# A nanobody against Immunity protein 51

The target was Immunity protein 51 from Actinomycetes, possibly a single domain of it.

Target sequence: MPFLVVERDQFVARFPASPADDLEQLEDQDFYVTLTGGPTYYATVMTLGAIDAALRRWAVTGEAAGGRYFFTTDLVITPRPGLTAMIDAIEGLVREGEIGGACQVIPDPT

Starting nanobody: QVQLVESGGGLVQPGRSLRLSCAASGYTIKFSAMAWYRQAPGKQRELVASITILGRTNYADSVKGRFTISRDNGKNTVYLQMNSLKPEDTAVYYCNVRAPEYWGQGTQVTVSS

Structure prediction before any mutation:
Amino acid sequence: MPFLVVERDQFVARFPASPADDLEQLEDQDFYVTLTGGPTYYATVMTLGAIDAALRRWAVTGEAAGGRYFFTTDLVITPRPGLTAMIDAIEGLVREGEIGGACQVIPDPT
Amino acid sequence: QVQLVESGGGLVQPGRSLRLSCAASGYTIKFSAMAWYRQAPGKQRELVASITILGRTNYADSVKGRFTISRDNGKNTVYLQMNSLKPEDTAVYYCNVRAPEYWGQGTQVTVSS
Repeated sequence: MPFLVVERDQFVARFPASPADDLEQLEDQDFYVTLTGGPTYYATVMTLGAIDAALRRWAVTGEAAGGRYFFTTDLVITPRPGLTAMIDAIEGLVREGEIGGACQVIPDPT
Repeated sequence: QVQLVESGGGLVQPGRSLRLSCAASGYTIKFSAMAWYRQAPGKQRELVASITILGRTNYADSVKGRFTISRDNGKNTVYLQMNSLKPEDTAVYYCNVRAPEYWGQGTQVTVSS
């Protein structure tokens, strides 16, 4: 299966990646976060560096009004790269009750 | 209204190549991860390839080294280049966005002598 899984007390996070990826160098990753006994949320987790890289590229290509904006409806920003930092951020969102406002509910991936 | 339209499927002999396209309208793909899924008769739909906003790719083990996902944000289109096709690659291939969830109608790929 091309999904990796991380389990925590309050949720299970699934994400499209390979064990062969350098998981502690991740800068952009989508996650499927299933709360214990609850729904599945979709989160796009990016570092500030990843967002900056996208905006700089678009300044050259002309995309997004020449890189003048970036958005997505399920964006979670982390200060550092890597799976550990990304999962810690997701855990914070869940623990603090913010994931429902920050992320959309979706059906589980197959 | 959002549409994802797959094209490029067909009947090919083993060892040949196909390139699938997924043209999006009503939705801007540059802000999202995009994916290709496939479903063979009698099997569950499976993730074949994904690509993140910054272009990092992930592949099912069965296609790694043979298939390449790519995106052209200017054309609002995602591609799947399928090389060295095998009979076990026979399936309907679907383009996908997860949130909000959108699926294309699919394009049939048949690999047979």

The site spanned strands, loops and helices, mixing acidic residues (D21, D28, D30, D74) with aromatic ones (Y32, Y42, W58, F70, F71). Numbering is sequential along each chain rather than by an antibody scheme. All structures and effects here came from a prediction model and may not reflect real binding. Each mutant was compared with the parent, the best design up to that point.

## The strand face and the acidic patch

The binder was altered by A33H+R98V, and its predicted grip stayed about the same. A33 had rested on target D30, and histidine extended this to D28 and T44. V98 kept arginine's packing on target Y32 and Y42 but could not supply its hydrogen bond to Y32. Gain and loss may have cancelled, and the parent stayed.

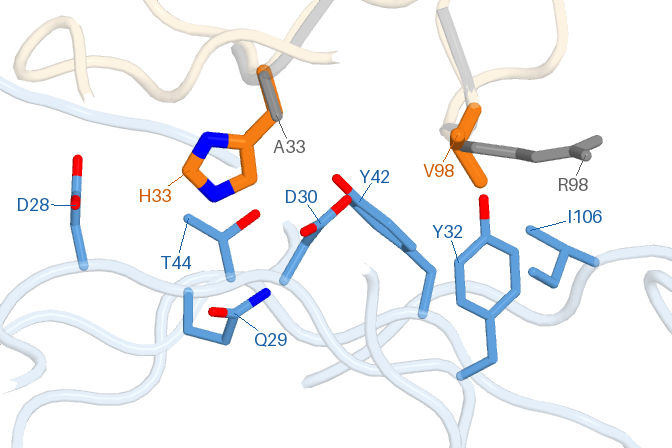
R98V and A33H near target D30, Y32 and Y42, with old side chains gray, new ones orange and target residues blue. Dashes in these pictures mark polar contacts in a single prediction; the description keeps to bonds found in a majority of the models.

The R56E mutant was predicted to bind far less tightly than the parent. In CDR2, R56 had formed salt bridges with target D21 and D28, hydrogen-bonded to Q29 and the D28 backbone, and lain against L26. The glutamate mutant could not be placed reliably, plausibly because it brought a negative charge to two aspartates. It was dropped.

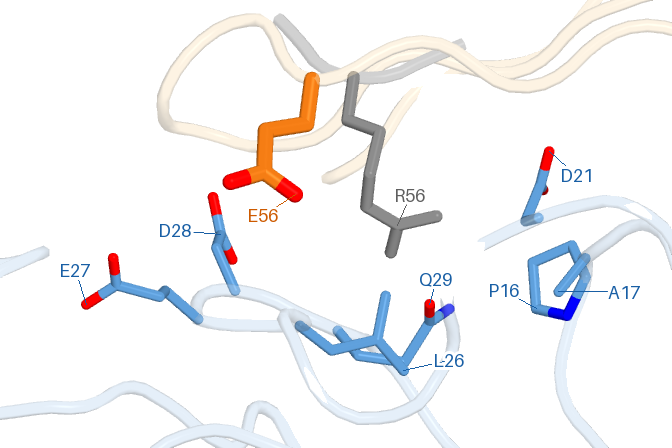
R56E near target D21, L26, D28 and Q29.

## CDR1 and CDR2 along the aromatic patch

With F31I+A33S, modelled affinity held steady. F31 in CDR1 had lain against target W58, Y69 and F71, whereas isoleucine met F71 and T72 and hydrogen-bonded to T72 through its backbone. S33 only grazed target D30 and Y42. A ring at position 31 seemed dispensable, but neither swap was kept.

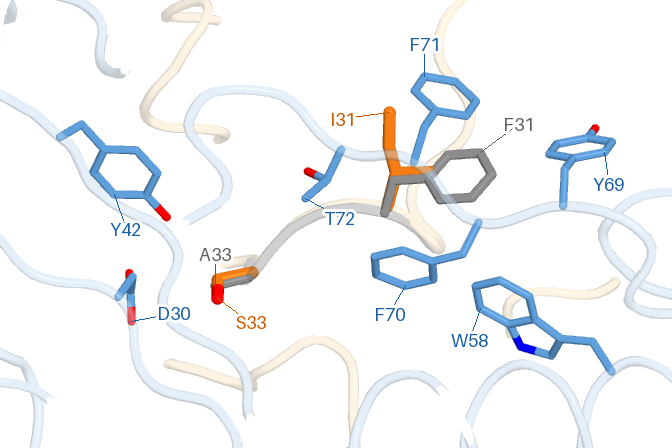
F31I and A33S near target D30, Y42, F71 and T72.

For F31K+L54Y, the model expected binding to fall. K31 gave up the aromatic packing and made only a backbone hydrogen bond to target T72. Y54 kept leucine's backbone bond to target D28 but traded A50 for A53 and R57 along the helix, while binder I53 lost its own bond to D28. Either swap could have been responsible, and both were dropped.

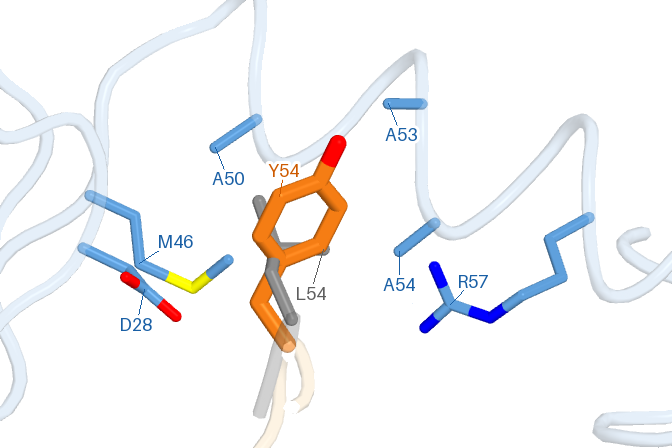
L54Y near target D28, A50, A53, A54 and R57.

The next change was F31H alone, and predicted binding was about unchanged. Histidine kept the packing on target Y69 and F71, left W58, and added hydrogen bonds to the F71 backbone and T72. Elsewhere, binder I53 lost its bond to target D28. The polar ring appeared to be an even trade, so the parent remained.

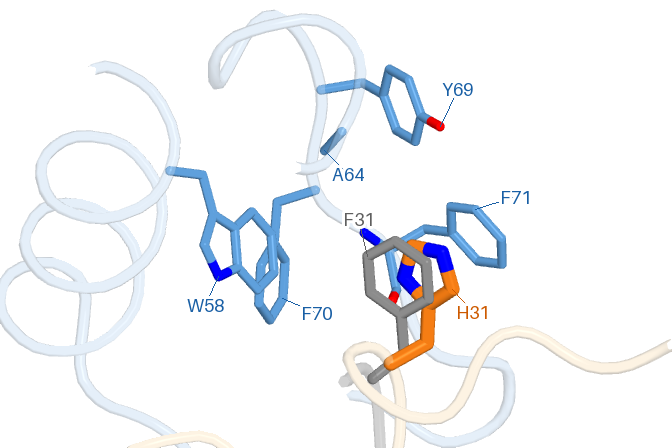
F31H near target W58, Y69 and F71.

As for F31P+R56P, the binder was predicted to bind far worse and was set aside. No dependable pose emerged to replace the aromatic contacts of F31 or the polar network of R56. Proline restricts the backbone and donates no hydrogen bonds, but the two swaps could not be judged separately.

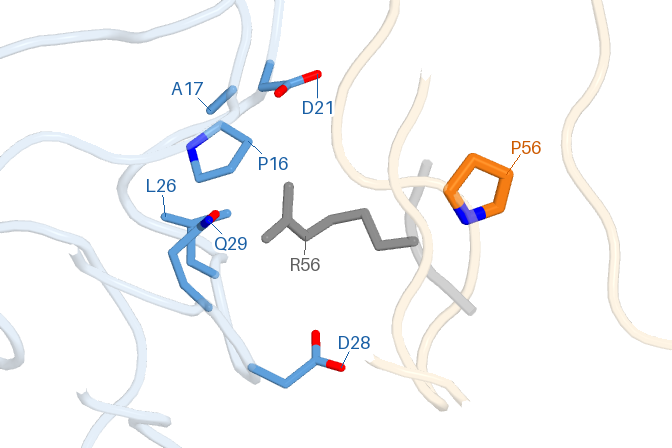
R56P, laid onto the parent's pose, near target D21, D28 and Q29.

## The hydrophobic patch and CDR3

The binder was altered by I53F+P100R, which tightened its predicted grip. I53 had touched target M46 and F70, and the larger phenylalanine also reached W58 and T72, though without the backbone bond to D28. In CDR3, P100 had merely brushed target Q104, whereas arginine hydrogen-bonded to it and formed a salt bridge with D74. Both matched their surroundings chemically, so neither could take sole credit. This mutant became the parent.

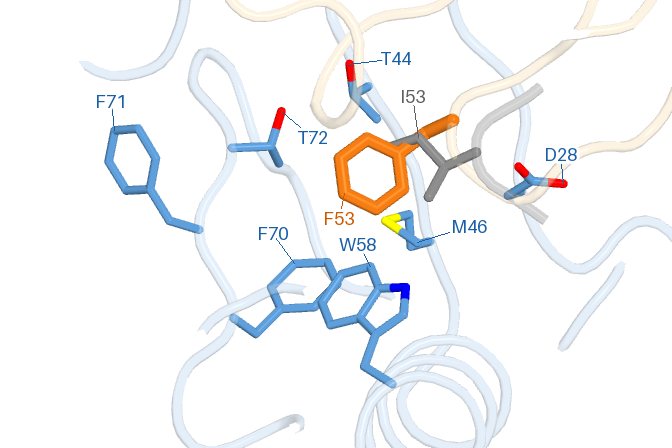
I53F near target M46, W58, F70 and T72.

## The strand face around target D30

The A33K mutant was expected to bind far less tightly than the new parent. Like alanine, lysine lay against target D30, but it formed no salt bridge. Binder L47, S50 and F53 lost contact with target F3, P16 and T72, respectively. A long, charged chain may have been hard to accommodate here, and alanine was retained.

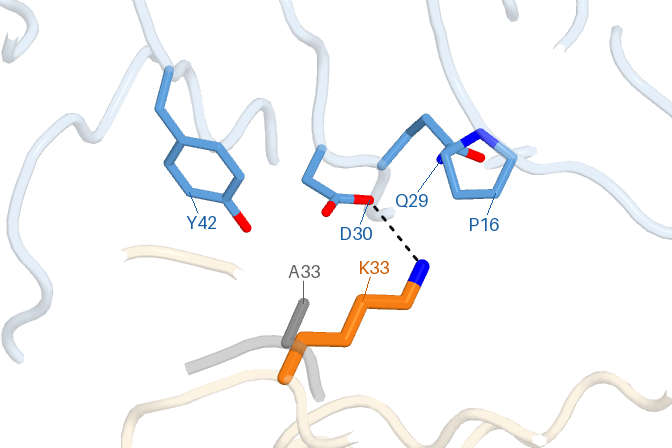
A33K near target P16, D30 and Y42.

With R98F, computed affinity fell. In this parent, R98 had a salt bridge to target D30 as well as a side-chain hydrogen bond to Y32. Phenylalanine lost both, though it kept the backbone bond to Y32 and packed against P16, Y32 and Y42. Packing apparently could not replace the polar contacts in this background, even though valine had been tolerated earlier alongside H33. Arginine stayed.

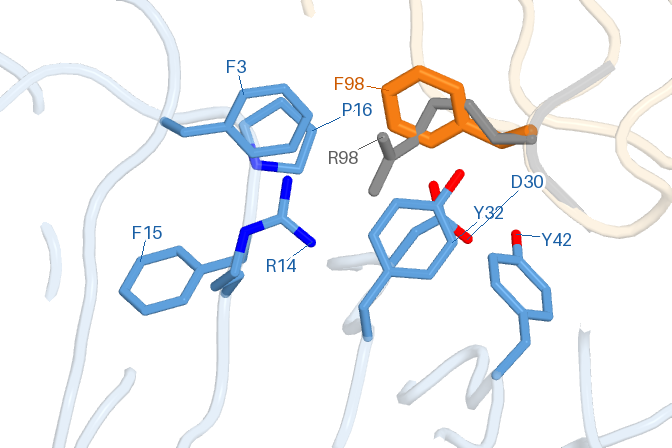
R98F near target P16, D30, Y32 and Y42.

For A33Q+Y59F, the model expected binding to fall sharply. Glutamine touched target D30 without adding a hydrogen bond, and F59 lost tyrosine's faint contact with target P2. As with A33K, binder S50 left target P16 and F53 left T72. The resemblance pointed to position 33, but did not clear Y59F. Neither swap was kept.

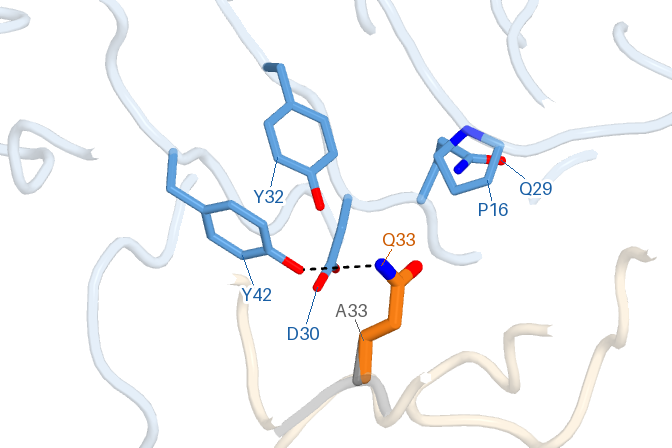
A33Q near target P16, D30 and Y42.

## CDR1 beside target T72

The next change was F31A, and the predicted outcome was an improvement. Phenylalanine had packed on target Y69 and F71 and made a backbone bond to T72, while alanine only skimmed T72 and T73. Binder A33 gained a backbone hydrogen bond to target Y42, but R56 lost its salt bridge to D28 and F53 left W58. The contacts did not readily explain the gain. This mutant became the parent.

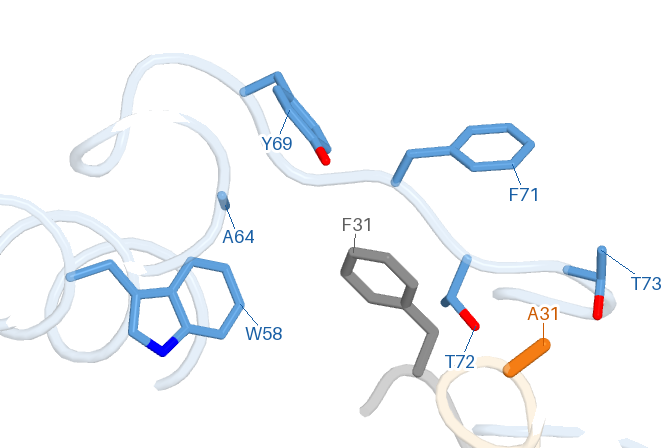
F31A near target Y69, F71, T72 and T73.

As for A31H+E101G, the binder ended up binding better in the model. Histidine restored packing on target F71 and both touched and hydrogen-bonded to T72, while binder F53 regained target W58. Glycine gave up the glutamate's hydrogen bond to target Y32 and its contact with P107. A polar ring plausibly suited the threonine beside an aromatic residue, though neither swap was tested alone in this parent. Both were carried forward.

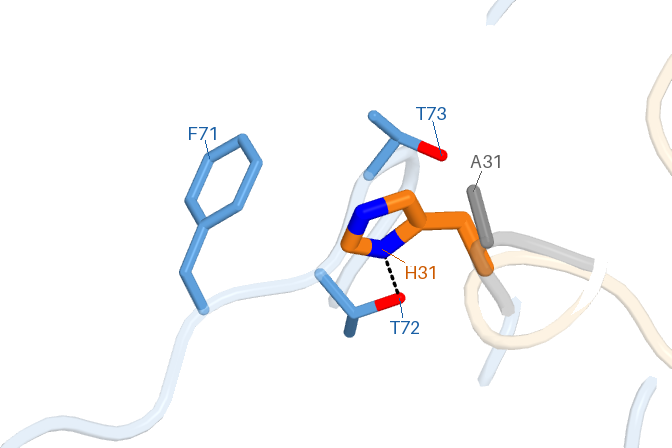
A31H near target F71, T72 and T73.

## The charged contacts of CDR2 and CDR3

The binder was altered by R56I+N96W, and its predicted grip loosened greatly. Isoleucine merely rested on target D28, forfeiting the salt bridge to D21 and the hydrogen bonds to Q29 and the D28 backbone. W96 packed on target Y32 and P109, where asparagine had made little contact. Loss of the arginine was the likelier cause, given R56E, and the parent stayed.

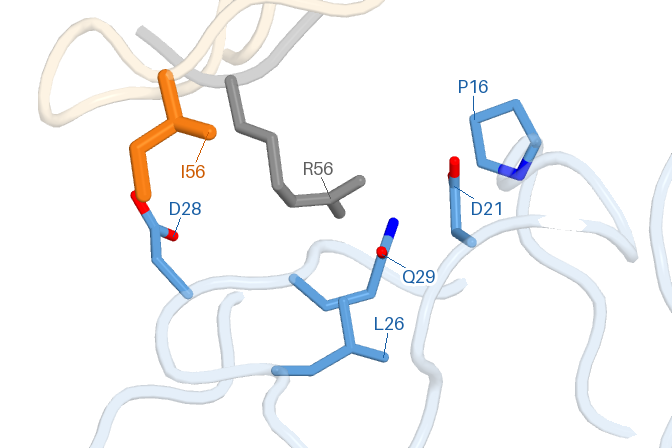
R56I near target D21, L26, D28 and Q29.

The K30L+R98D mutant was predicted to bind far less tightly than the parent. Binder K30 had hardly engaged the target, while leucine settled against target W58, E63 and A64. D98 touched only target Y42, losing arginine's contacts with P16, D30 and Y32. Repulsion from target D30 may have outweighed any benefit from the leucine. Both swaps were dropped.

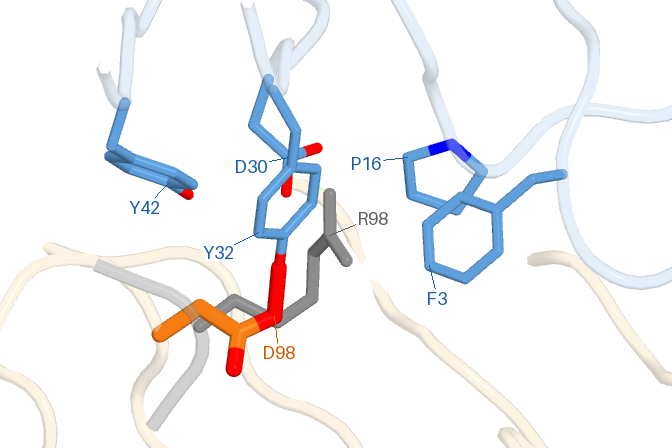
R98D near target P16, D30, Y32 and Y42.

With A33P+R98Y, modelled affinity fell steeply. Proline still touched target D30 but, lacking an amide hydrogen, lost alanine's backbone bond to Y42. Tyrosine lay against target P16, D30, Y32 and Y42 with none of arginine's polar bonds, and binder H31 came away from target F71 and T72. Either swap could have contributed, and neither was kept.

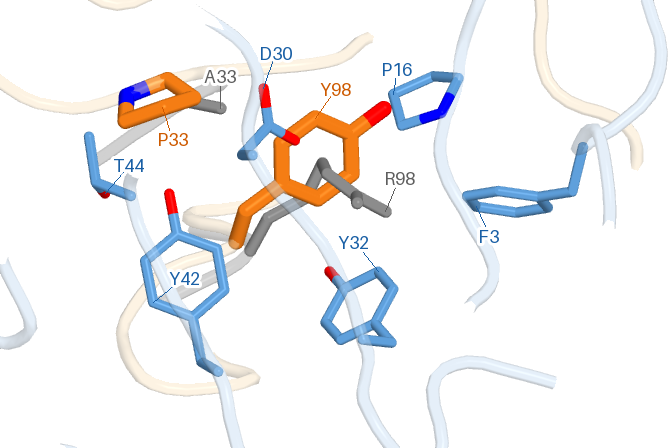
R98Y and A33P near target P16, D30, Y32 and Y42.

For N58Y+R100P, the model expected binding to fall. Y58 kept asparagine's packing on target P16 and A17 but lost its hydrogen bond to the S18 backbone. Returning position 100 to proline removed the salt bridge with target D74. Each swap thus cost a polar contact, their shares could not be separated, and the parent stood.

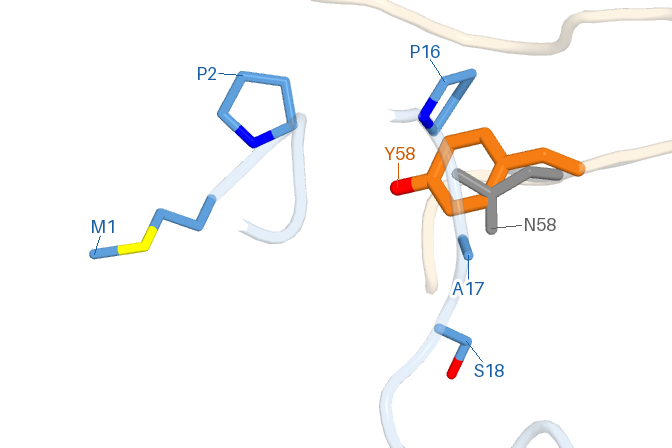
N58Y near target P2, P16, A17 and S18.

## What the target wants

The best design carried F31H+I53F+P100R+E101G relative to the start. It was predicted to bind far better, with a confidently modelled interface.

Final nanobody: QVQLVESGGGLVQPGRSLRLSCAASGYTIKHSAMAWYRQAPGKQRELVASITFLGRTNYADSVKGRFTISRDNGKNTVYLQMNSLKPEDTAVYYCNVRARGYWGQGTQVTVSS

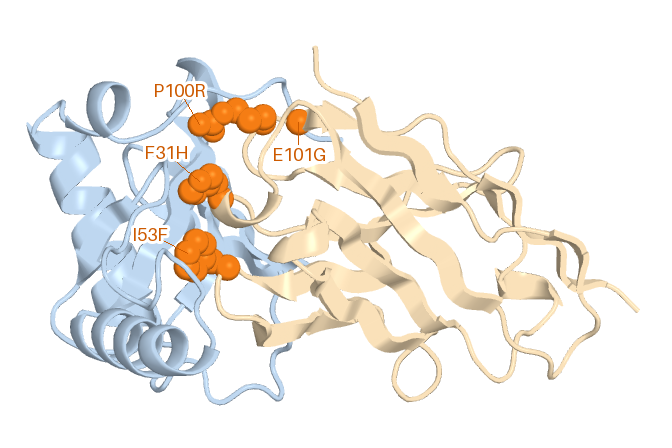
The final complex, with the target pale blue, the binder pale orange and side chains that differ from the start as orange spheres.

The predictions favored arginines facing the target's aspartates: binder R56 at D21, R98 at D30 and R100 at D74. The evidence was strongest for R56, where every replacement came with a large predicted loss, and least direct for R100, which only changed in paired swaps.

They also favored hydrophobic side chains in CDR2, with F53 against target M46, W58, F70 and T72, and L54 against M46 and A50. Hydrogen bonds from binder T52 to target D28 and from N58 to the S18 backbone supported this region. Position 31 was more permissive, ending with a histidine beside target F71 and T72.

At binder position 33, the predictions favored keeping alanine and its backbone bond to target Y42. Serine and histidine were tolerated in early pairs, but lysine fared badly, as did pairs containing glutamine or proline. The model also argued against acidic residues at binder positions 56 and 98, and against trading their charged contacts for packing alone.